Interviewer: The nanobody covers a patch of helix, strand and loop on a haloacid dehalogenase from Sneathia, where leucines and a tyrosine lie beside charged residues.

The target sequence is MSIKLIAFDLDGTIFSNTVSEKVKLAFSELEKRKIKILPITGRSLHSTLDILDMAGIKNNKELSVLTTGALVQDLNTKDIKNKNFLKSLDFLKLKKYENSNIHISVYTTKFLYYTTLSEELLNDAYALKDPLRLITDTDFEGDICRINFMGKEEHLNEFKKLYVDELSKDYYVVSNIPTSLEILSKKSSKANGLKFVMDYYGFTKDEVLAIGDGNNDVSMFNVVTNSVAMGNASEYVKKHAKYITSSIENDGFYVILKELEII

The starting nanobody is EVQLVESGGGLVQPGGSLRLSCAASGYTLSDYDHGWYRQAPGKGREFVAAIVYGDQTVYADSVKGRFTISRDNSKNTVYLQMNSLRAEDTAVYYCAANPYEERDGAYWGQGTQVTVSS

Modelled complex:
């Protein structure tokens, strides 16, 4: 097995409030072996860098797939290598779905814009470390990476039943938490971000290992020969992966790298 | 360097009151949104309250009417007044700050323990 790149999700894969000592050790061993790492995440630049710092990753980083494939960015130079943004016209179209129970937010490369100041919005802002701006017009600073519909779980479940199929005709639509529905460009996805990076380095599907736990990770499993689902993943996610490893609480990231003799 | 230091936690009987303080340094308080989060044993971190631009406040449903977030810019301090405390309020309480401007990311304190027990 000649793995040259480890593509991995952050939340639920290497990070849950902290990064374990065994996961830190795994990254150290990958660096020694000159195996490249690729964070593939729904998170923005700043929160991604903080988690990598917790993992002890200072020098063994280059590219990341951010905001679920809306962009591929160099973590050292900050250069954007690939981008799949929405436009202000998409906001205008999507705003029509907003109602008293479901509010819209706009995630740009600079700010988290909102119509309604709510618990759901604040939880996201603090978790992702995104500065907040009230929407006053359609003239957003930065580029639109994604647009979210947010609300209480019961209202969001009703919203999804009514609109997900319709929205999916024009957009990539994913829900990773019960209170939020993410809308991205059809060209976004973890799969497309990973494909871009593989082409950039010239790596084949056999030279890449992909590890994740969420519904939005399944797309990248289909891009590589060696896909790994975390033990804490749903049965849906597990059935799309070649391997299943231990849960995050039992250091599944470290376990699979040892089991496959990559480290 | 941005730092947040929580204080005011402790042991209190049900129905009692506590006032938590979050002393901020390394930034101007009015340039950031502020929040309180809590984490009980075996549970994830949950939102408690926030104070944002223009002193607008948001509260979790479980604390509305009992807790009040405020700030004093002259003391560079954020407060959480907790009244009518219940056993369910037992947790480590964390202060957080999130900038209005694109610069650094959000910052968190180390937390202060609140225990509500008879």
């Amino acid at each position: 097995m000649s793995i040259k790149l480890i593509a991995f999700d952050l939340d639920g894969t290497i990070f849950s409030n902290t990064v374990s000592e065994k996961v830190k050790l795994a990254f150290s061993e990958l660096e020694k072996r000159k195996i490249k790492i690729l964070p593939i995440t729904g998170r923005s630049l700043h929160s991604t860098l903080d988690i990598l710092d917790m993992a002890g990753i200072k020098n063994n980083k280059e590219l990341s797939v951010l905001t679920t494939g809306a962009l591929v960015q160099d973590l050292n130079t900050k250069d954007i290598k690939n981008k799949n943004f929405l436009k202000s016209l998409d906001f205008l179209k999507l705003k029509k779905y907003e109602n008293s129970n479901i509010h819209i937010s706009v995630y740009t490369t600079k700010f988290l814009y909102y119509t309604t100041l709510s618990e759901e919005l604040l939880n996201d802002a603090y978790a992702l470390k995104d500065p907040l701006r009230l929407i006053t017009d359609t003239d957003f600073e930065g580029d639109i990476c994604r647009i979210n519909f947010m609300g209480k779980e019961e209202h969001l479940n009703e919203f999804k039943k009514l609109y997900v199929d319709e929205l999916s005709k024009d957009y990539y639509v994913v829900s990773n938490i019960p209170t939020s529905l993410e809308i991205l460009s059809k060209k976004s996805s973890k799969a497309n971000g990973l494909k871009f990076v593989m082409d950039y380095y010239g790596f084949t599907k056999d030279e890449v290992l992909a590890i994740g736990d969420g519904n939005n990770d399944v797309s990248m499993f289909n891009v590589v020969t060696n896909s790994v689902a975390m033990g804490n993943a749903s049965e849906y996610v597990k059935k799309h992966a070649k391997y299943i490893t231990s849960s995050i609480e039992n250091d599944g990231f470290y376990v699979i790298l040892k089991e496959l003799e990559i480290i | 360097e941005v730092q947040l230091v929580e204080s005011g936690g402790g042991l209190v009987q049900p129905g009692g009151s506590l006032r938590l303080s979050c002393a901020a340094s390394g930034y101007t308080l009015s340039d950031y949104d502020h929040g309180w989060y809590r984490q009980a044993p075996g549970k994830g971190r949950e939102f408690v309250a926030a104070i944002v631009y223009g002193d607008q406040t948001v509260y979790a449903d479980s604390v509305k009417g009992r807790f009040t977030i405020s700030r004093d810019n002259s003391k560079n301090t954020v407060y959480l007044q907790m009244n009518s405390l219940r056993a369910e309020d037992t947790a480590v309480y964390y202060c957080a700050a999130n900038p209005y401007e694109e610069r650094d990311g959000a910052y968190w304190g180390q937390g202060t323990q609140v225990t509500v027990s008879s």

How do they meet?

Designer: Every structure and outcome here is computed, and none is measured. Numbering runs sequentially along each chain, without an antibody scheme. The binder's CDR2 loop and nearby framework cover target Leu117 and Leu122. Its CDR1, framework and CDR3 meet around target Tyr126, and CDR3 continues to target Asp130 and Arg133. Each step starts from the best design so far, the incumbent, and is compared with it.

Interviewer: What comes of changing binder Val58 to His in CDR2 and Asn98 to Glu in CDR3?

Designer: The pair is predicted to weaken binding. Val58 rests against target Leu117, Ser118 and Leu122, while Asn98 contacts target Tyr126 and hydrogen-bonds to the backbone of Asp130. The variant cannot be placed reliably, so its contacts are unknown, and neither change can be singled out.

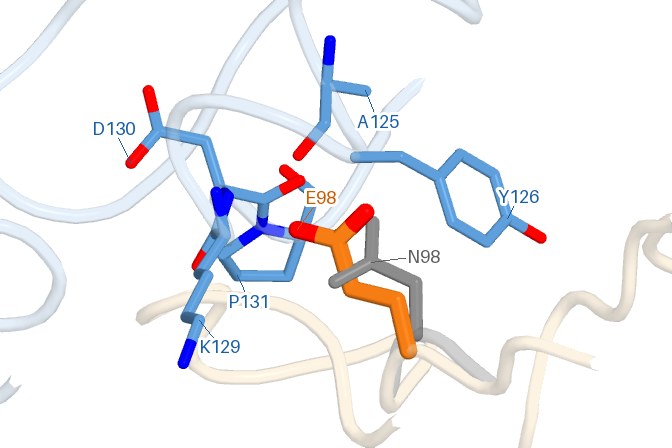
Asn98 to Glu is overlaid on the earlier pose near target Tyr126 and Asp130, with the old side chain gray, the new one orange and target residues blue. These views use one predicted model apiece and draw its polar contacts as dashes; a bond that most other predictions lack is treated as absent in the text.

Interviewer: And binder His34 to Gly in CDR1, with Val52 to Pro in CDR2?

Designer: That variant is inferior by the score. In the incumbent, the His34 backbone hydrogen-bonds to target Tyr126, and Val52 lies against target Leu117. No dependable pose emerges afterward. Glycine loosens a backbone and proline restricts it, so either might disturb these loops.

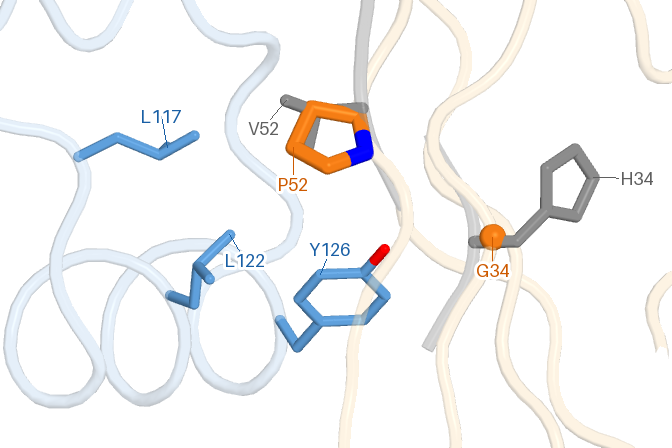
His34 to Gly and Val52 to Pro are overlaid on the earlier pose beside target Leu117, Leu122 and Tyr126.

Interviewer: What about binder Val58 to Tyr alone?

Designer: It is expected to hurt. Where this variant sits is uncertain, but valine's small, branched side chain probably fits against target Leu117 and Leu122 more easily than a large ring does.

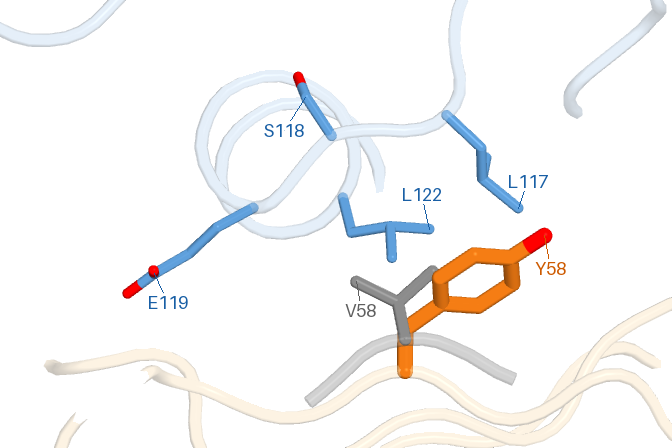
Val58 to Tyr is shown with target Leu117, Ser118, Glu119 and Leu122.

Interviewer: How does binder Ala97 to Lys, in CDR3, fare?

Designer: This is expected to be a weaker binder. Alanine only grazes target Tyr126, and the lysine variant has no trustworthy placement. A long, charged side chain may be hard to accommodate at the base of the loop.

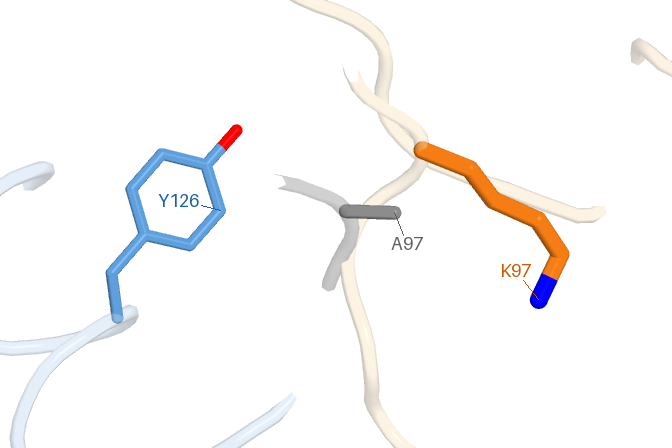
Ala97 to Lys appears beside target Tyr126.

Interviewer: Suppose the change is binder Asn98 to Tyr?

Designer: Binding is predicted to weaken. Asparagine offers a compact polar group that reaches the backbone of target Asp130 while fitting against Tyr126. Tyrosine may be too large to do both, though its own contacts cannot be established.

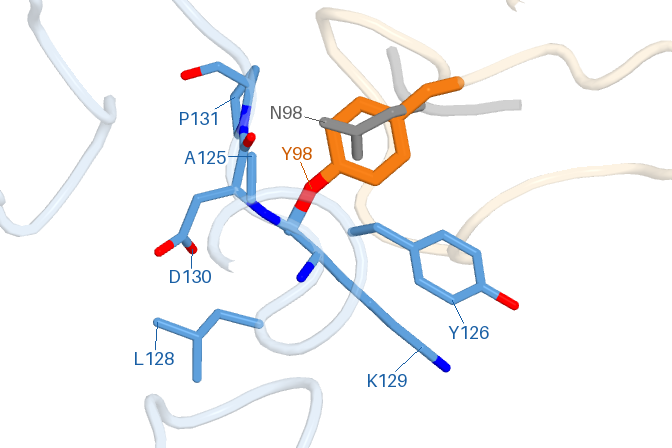
Asn98 to Tyr is drawn among target Tyr126, Leu128, Lys129 and Asp130.

Interviewer: What does binder Glu102 to Gly do, further along CDR3?

Designer: It is about level by the score, so the incumbent stays. Glutamate brushes target Pro131, and glycine brushes target His46 instead. Neither seems to contribute much.

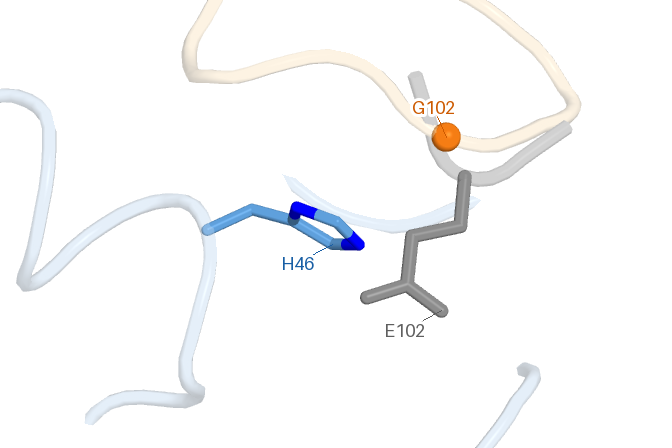
Glu102 to Gly is shown near target His46, with the old binder overlaid on the new pose.

Interviewer: And binder Tyr100 to Phe, in the same loop?

Designer: That change is expected to hurt. Tyr100 hydrogen-bonds through its backbone to target Arg133, and the variant gives no reliable pose. Phenylalanine lacks only the hydroxyl and has the same backbone, so that contact does not explain the result.

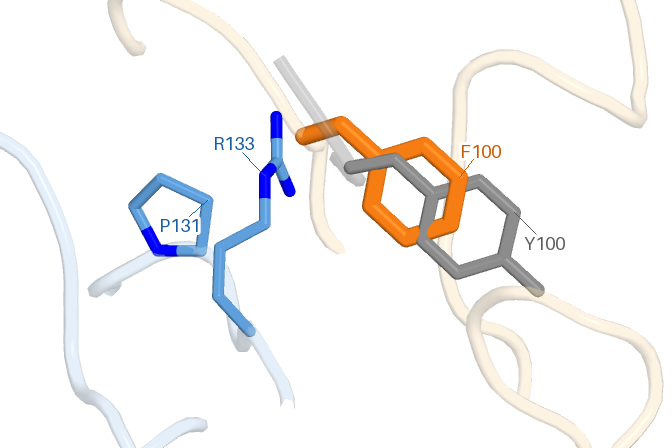
Tyr100 to Phe appears with target Pro131 and Arg133.

Interviewer: What happens with binder Gln56 to Thr, in CDR2?

Designer: It is predicted to strengthen binding, and this design becomes the incumbent. Both side chains only skim target Leu117, and the differences lie elsewhere. Binder Tyr37 gains contact with target Leu128, binder Phe47 meets target Asn123, and binder Asn98 hydrogen-bonds to the Leu128 backbone. Target Tyr126 loses its bond to binder His34 and its packing with Tyr37, while binder Ala50 leaves target Leu122. The shorter, branched threonine may help indirectly, by shifting how the binder sits.

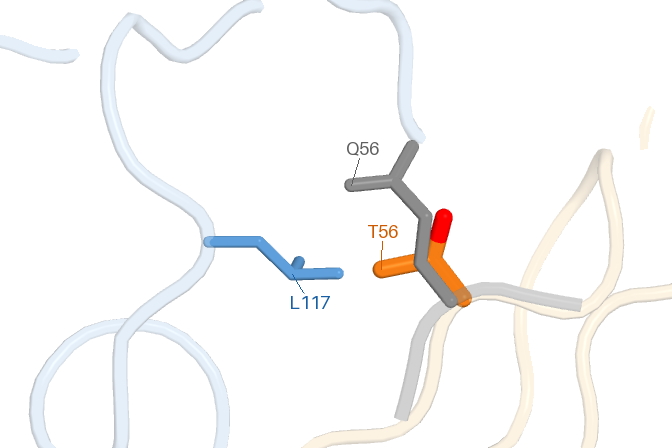
Gln56 to Thr is drawn beside target Leu117.

Interviewer: With Thr56 in place, what about binder Val58 to Tyr plus Tyr100 to Glu?

Designer: The combination is far inferior by the score. Val58 lies against target Leu117 and Leu122, and Tyr100 now both bonds to and leans on target Arg133. Glutamate might seem a natural partner for arginine, but there is no credible pose to support that pairing.

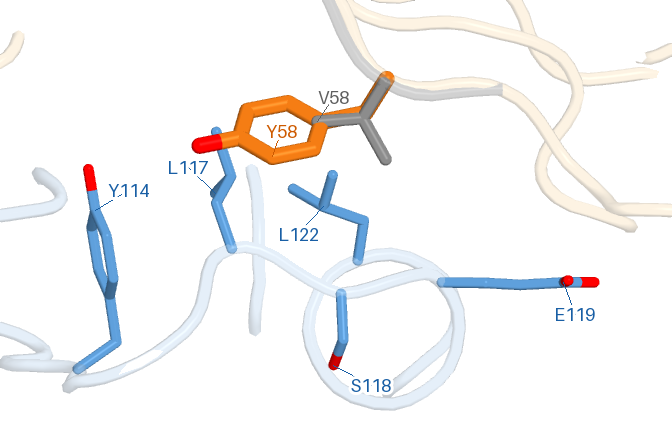
Val58 to Tyr is overlaid on the earlier pose near target Tyr114, Leu117 and Leu122.

Interviewer: And binder Val58 to Tyr by itself, on this incumbent?

Designer: It is predicted to weaken binding greatly, even with Tyr100 intact. Again the variant cannot be positioned with confidence. Tyrosine falls behind on both backgrounds, which supports the inference that target Leu117 and Leu122 favor a compact partner here.

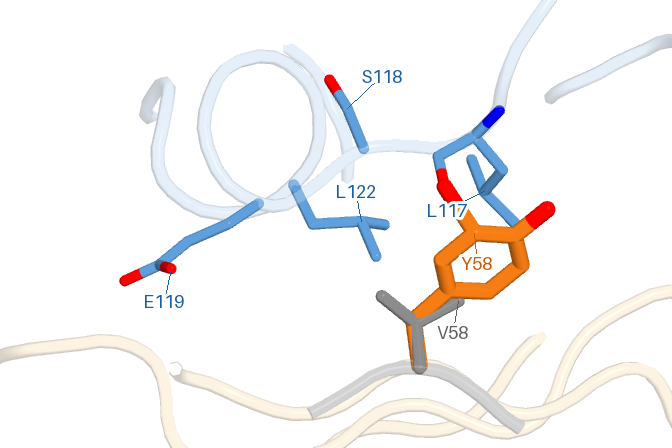
Val58 to Tyr appears against target Leu117, Ser118, Glu119 and Leu122.

Interviewer: What follows from binder Pro99 to Ser and Asp104 to Gly, both in CDR3?

Designer: Together they are expected to help, and both are carried forward. Position 99 makes only glancing contact with target Pro131 either way. Asp104 has no consistent partner, whereas Gly104 forms a hydrogen bond with target Lys129, backbone to backbone. Binder Tyr37 returns from target Leu128 to Tyr126, joined by binder Trp108. Binder Ala50 regains target Leu122, while binder Phe47 loses target Asn123. Added flexibility may let the loop settle closer, but this step cannot separate the two changes.

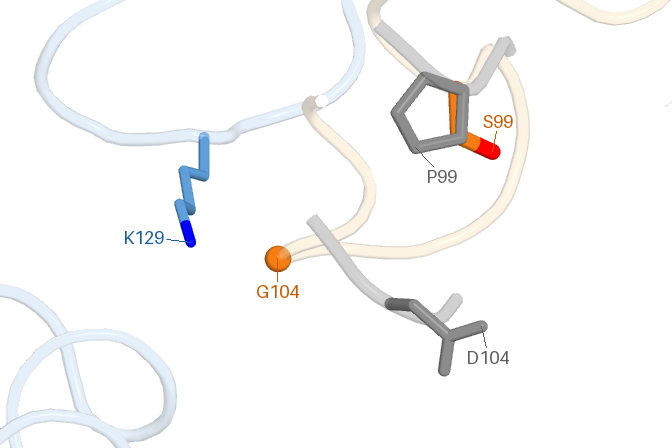
Pro99 to Ser and Asp104 to Gly are shown with target Lys129, the old binder overlaid on the new pose.

Interviewer: How about the neighboring change, binder Arg103 to Pro?

Designer: The result is superior by the score and becomes the incumbent. Arginine contacts target Thr109, Lys110 and Pro131, hydrogen-bonds to the Thr109 backbone and forms a salt bridge with target Asp130. Proline keeps Pro131, gives up the rest and settles against target His46, while binder Thr56 now rests on target Leu117. A rigid ring may steady the loop enough to outweigh polar bonds that compete with water.

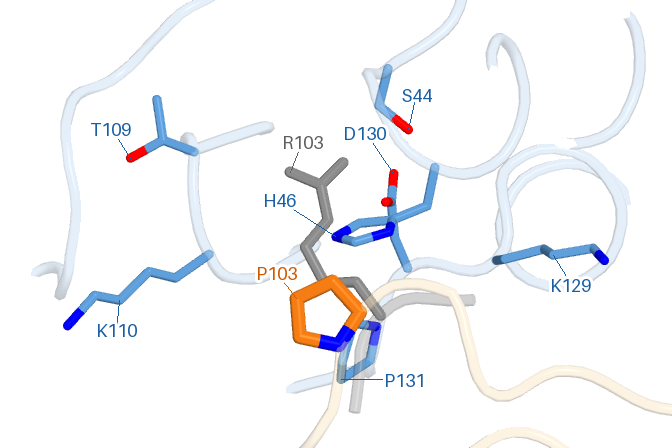
Arg103 to Pro is drawn with target His46, Thr109, Lys110, Asp130 and Pro131.

Interviewer: Back in CDR2, what does binder Val52 to Ser do?

Designer: That design is expected to be a much weaker binder. Valine sits against target Leu117, which serine scarcely reaches. A smaller, polar side chain probably leaves that hydrophobic surface poorly covered.

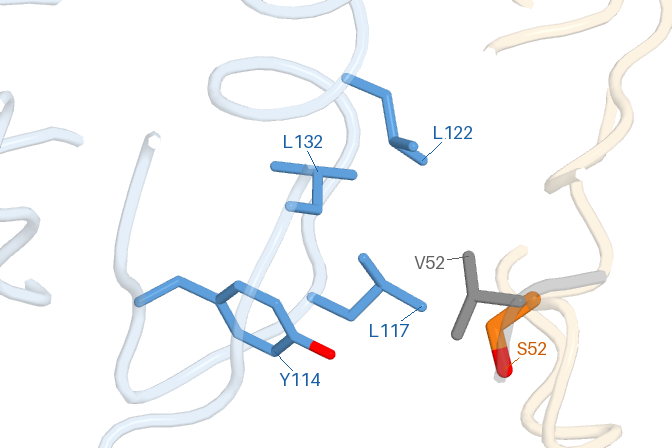
Val52 to Ser appears among target Tyr114, Leu117, Leu122 and Leu132.

Interviewer: And binder Ala106 to Leu, in CDR3?

Designer: Predicted binding is essentially unchanged, so alanine stays. Alanine contacts target Lys129, and leucine reaches target Tyr126 as well. The added contact brings no evident benefit.

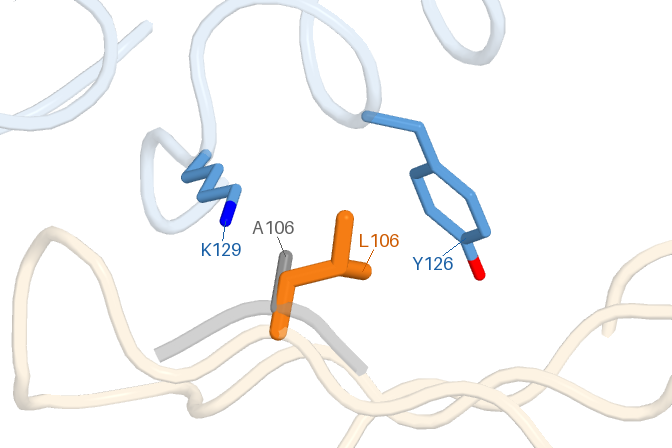
Ala106 to Leu is shown beside target Tyr126 and Lys129.

Interviewer: What about binder Glu102 to Met together with Gly104 to Gln?

Designer: They are expected to hurt badly. Glu102's faint contact with target Pro131 disappears with methionine. Gln104 loses glycine's backbone bond to target Lys129 and merely grazes target His46. Binder Glu101 loses its salt bridge to target Arg133, and binder Gly35 its bond to target Tyr126. Binder Tyr37 switches its hydrogen bond from target Asn123 to the Leu122 backbone, the backbone of binder Phe47 bonds to Asn123, and binder Asp61 nears the like-charged target Glu119. Losing glycine may reshape the loop, though methionine could contribute too.

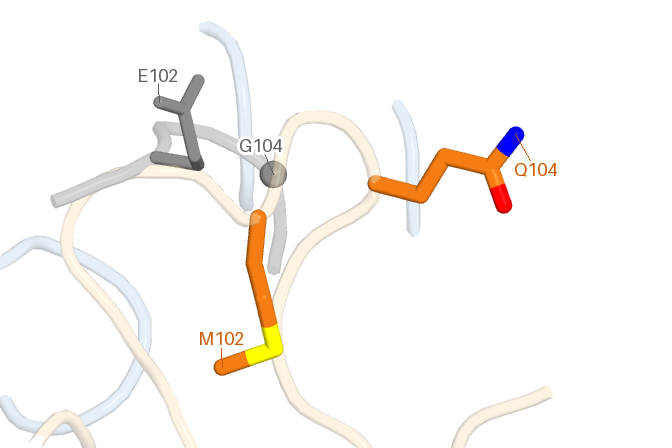
Glu102 to Met and Gly104 to Gln are shown with the old binder overlaid on the new pose and no target residue close enough to draw.

Interviewer: How does binder His34 to Tyr, in CDR1, compare?

Designer: It is inferior by the score. His34 has only slight contact with target Tyr126 in the incumbent. Tyr34 bonds to that residue through its own backbone, but binder Trp108 loses its packing there. The new bond may be worth less than the lost aromatic contact.

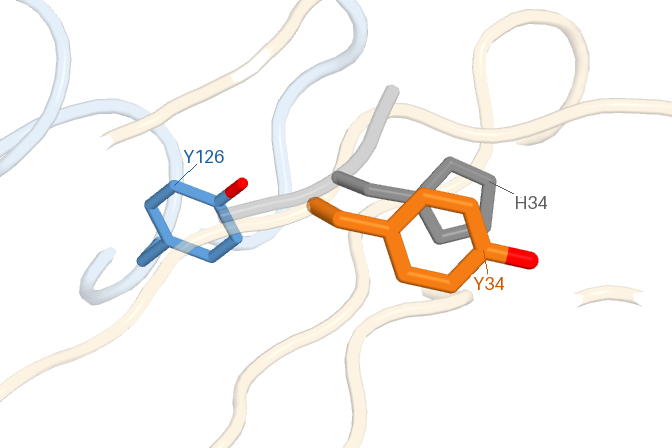
His34 to Tyr is drawn next to target Tyr126.

Interviewer: Which design is best overall?

Designer: The one carrying Gln56 to Thr, Pro99 to Ser, Arg103 to Pro and Asp104 to Gly. It is far superior to the start by the score, and its interface is predicted with confidence.

Its sequence is EVQLVESGGGLVQPGGSLRLSCAASGYTLSDYDHGWYRQAPGKGREFVAAIVYGDTTVYADSVKGRFTISRDNSKNTVYLQMNSLRAEDTAVYYCAANSYEEPGGAYWGQGTQVTVSS

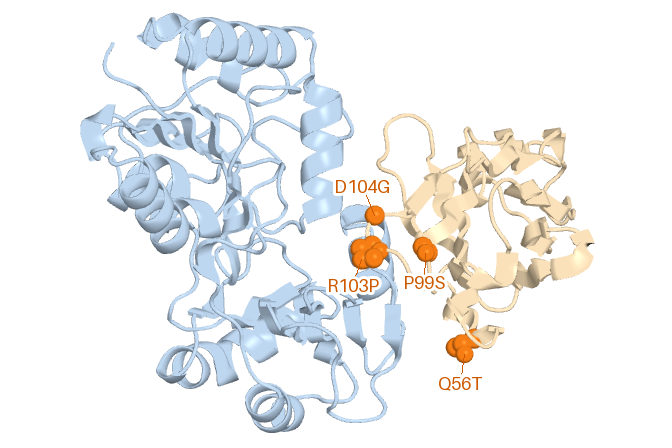
The whole final complex shows the target in pale blue and the binder in pale orange, with side chains that differ from the start as orange spheres.

Interviewer: What does this target want from a binder?

Designer: The predictions favor hydrophobic cover over target Leu117 and Leu122, supplied by the binder's compact Ala50, Val52 and Val58, with Phe47 and Thr56 alongside. Around target Tyr126 they favor the binder's aromatic Tyr37 and Trp108, small Gly35 and Ala96, and Asn98, which also bonds to the backbone of target Asp130.

In CDR3, they favor Tyr100 and an acidic Glu101 facing target Arg133, proline at 103 against target His46 and Pro131, and Gly104, introduced with Ser99, bonding to the backbone of target Lys129. Binder positions 102 and 106 tolerate glycine and leucine respectively, without gain.

On the binder, the predictions argue against serine at 52, tyrosine at 34, 58 or 98, lysine at 97, phenylalanine at 100, and Met102 paired with Gln104. They favor close fit and a suitable loop shape over added bulk.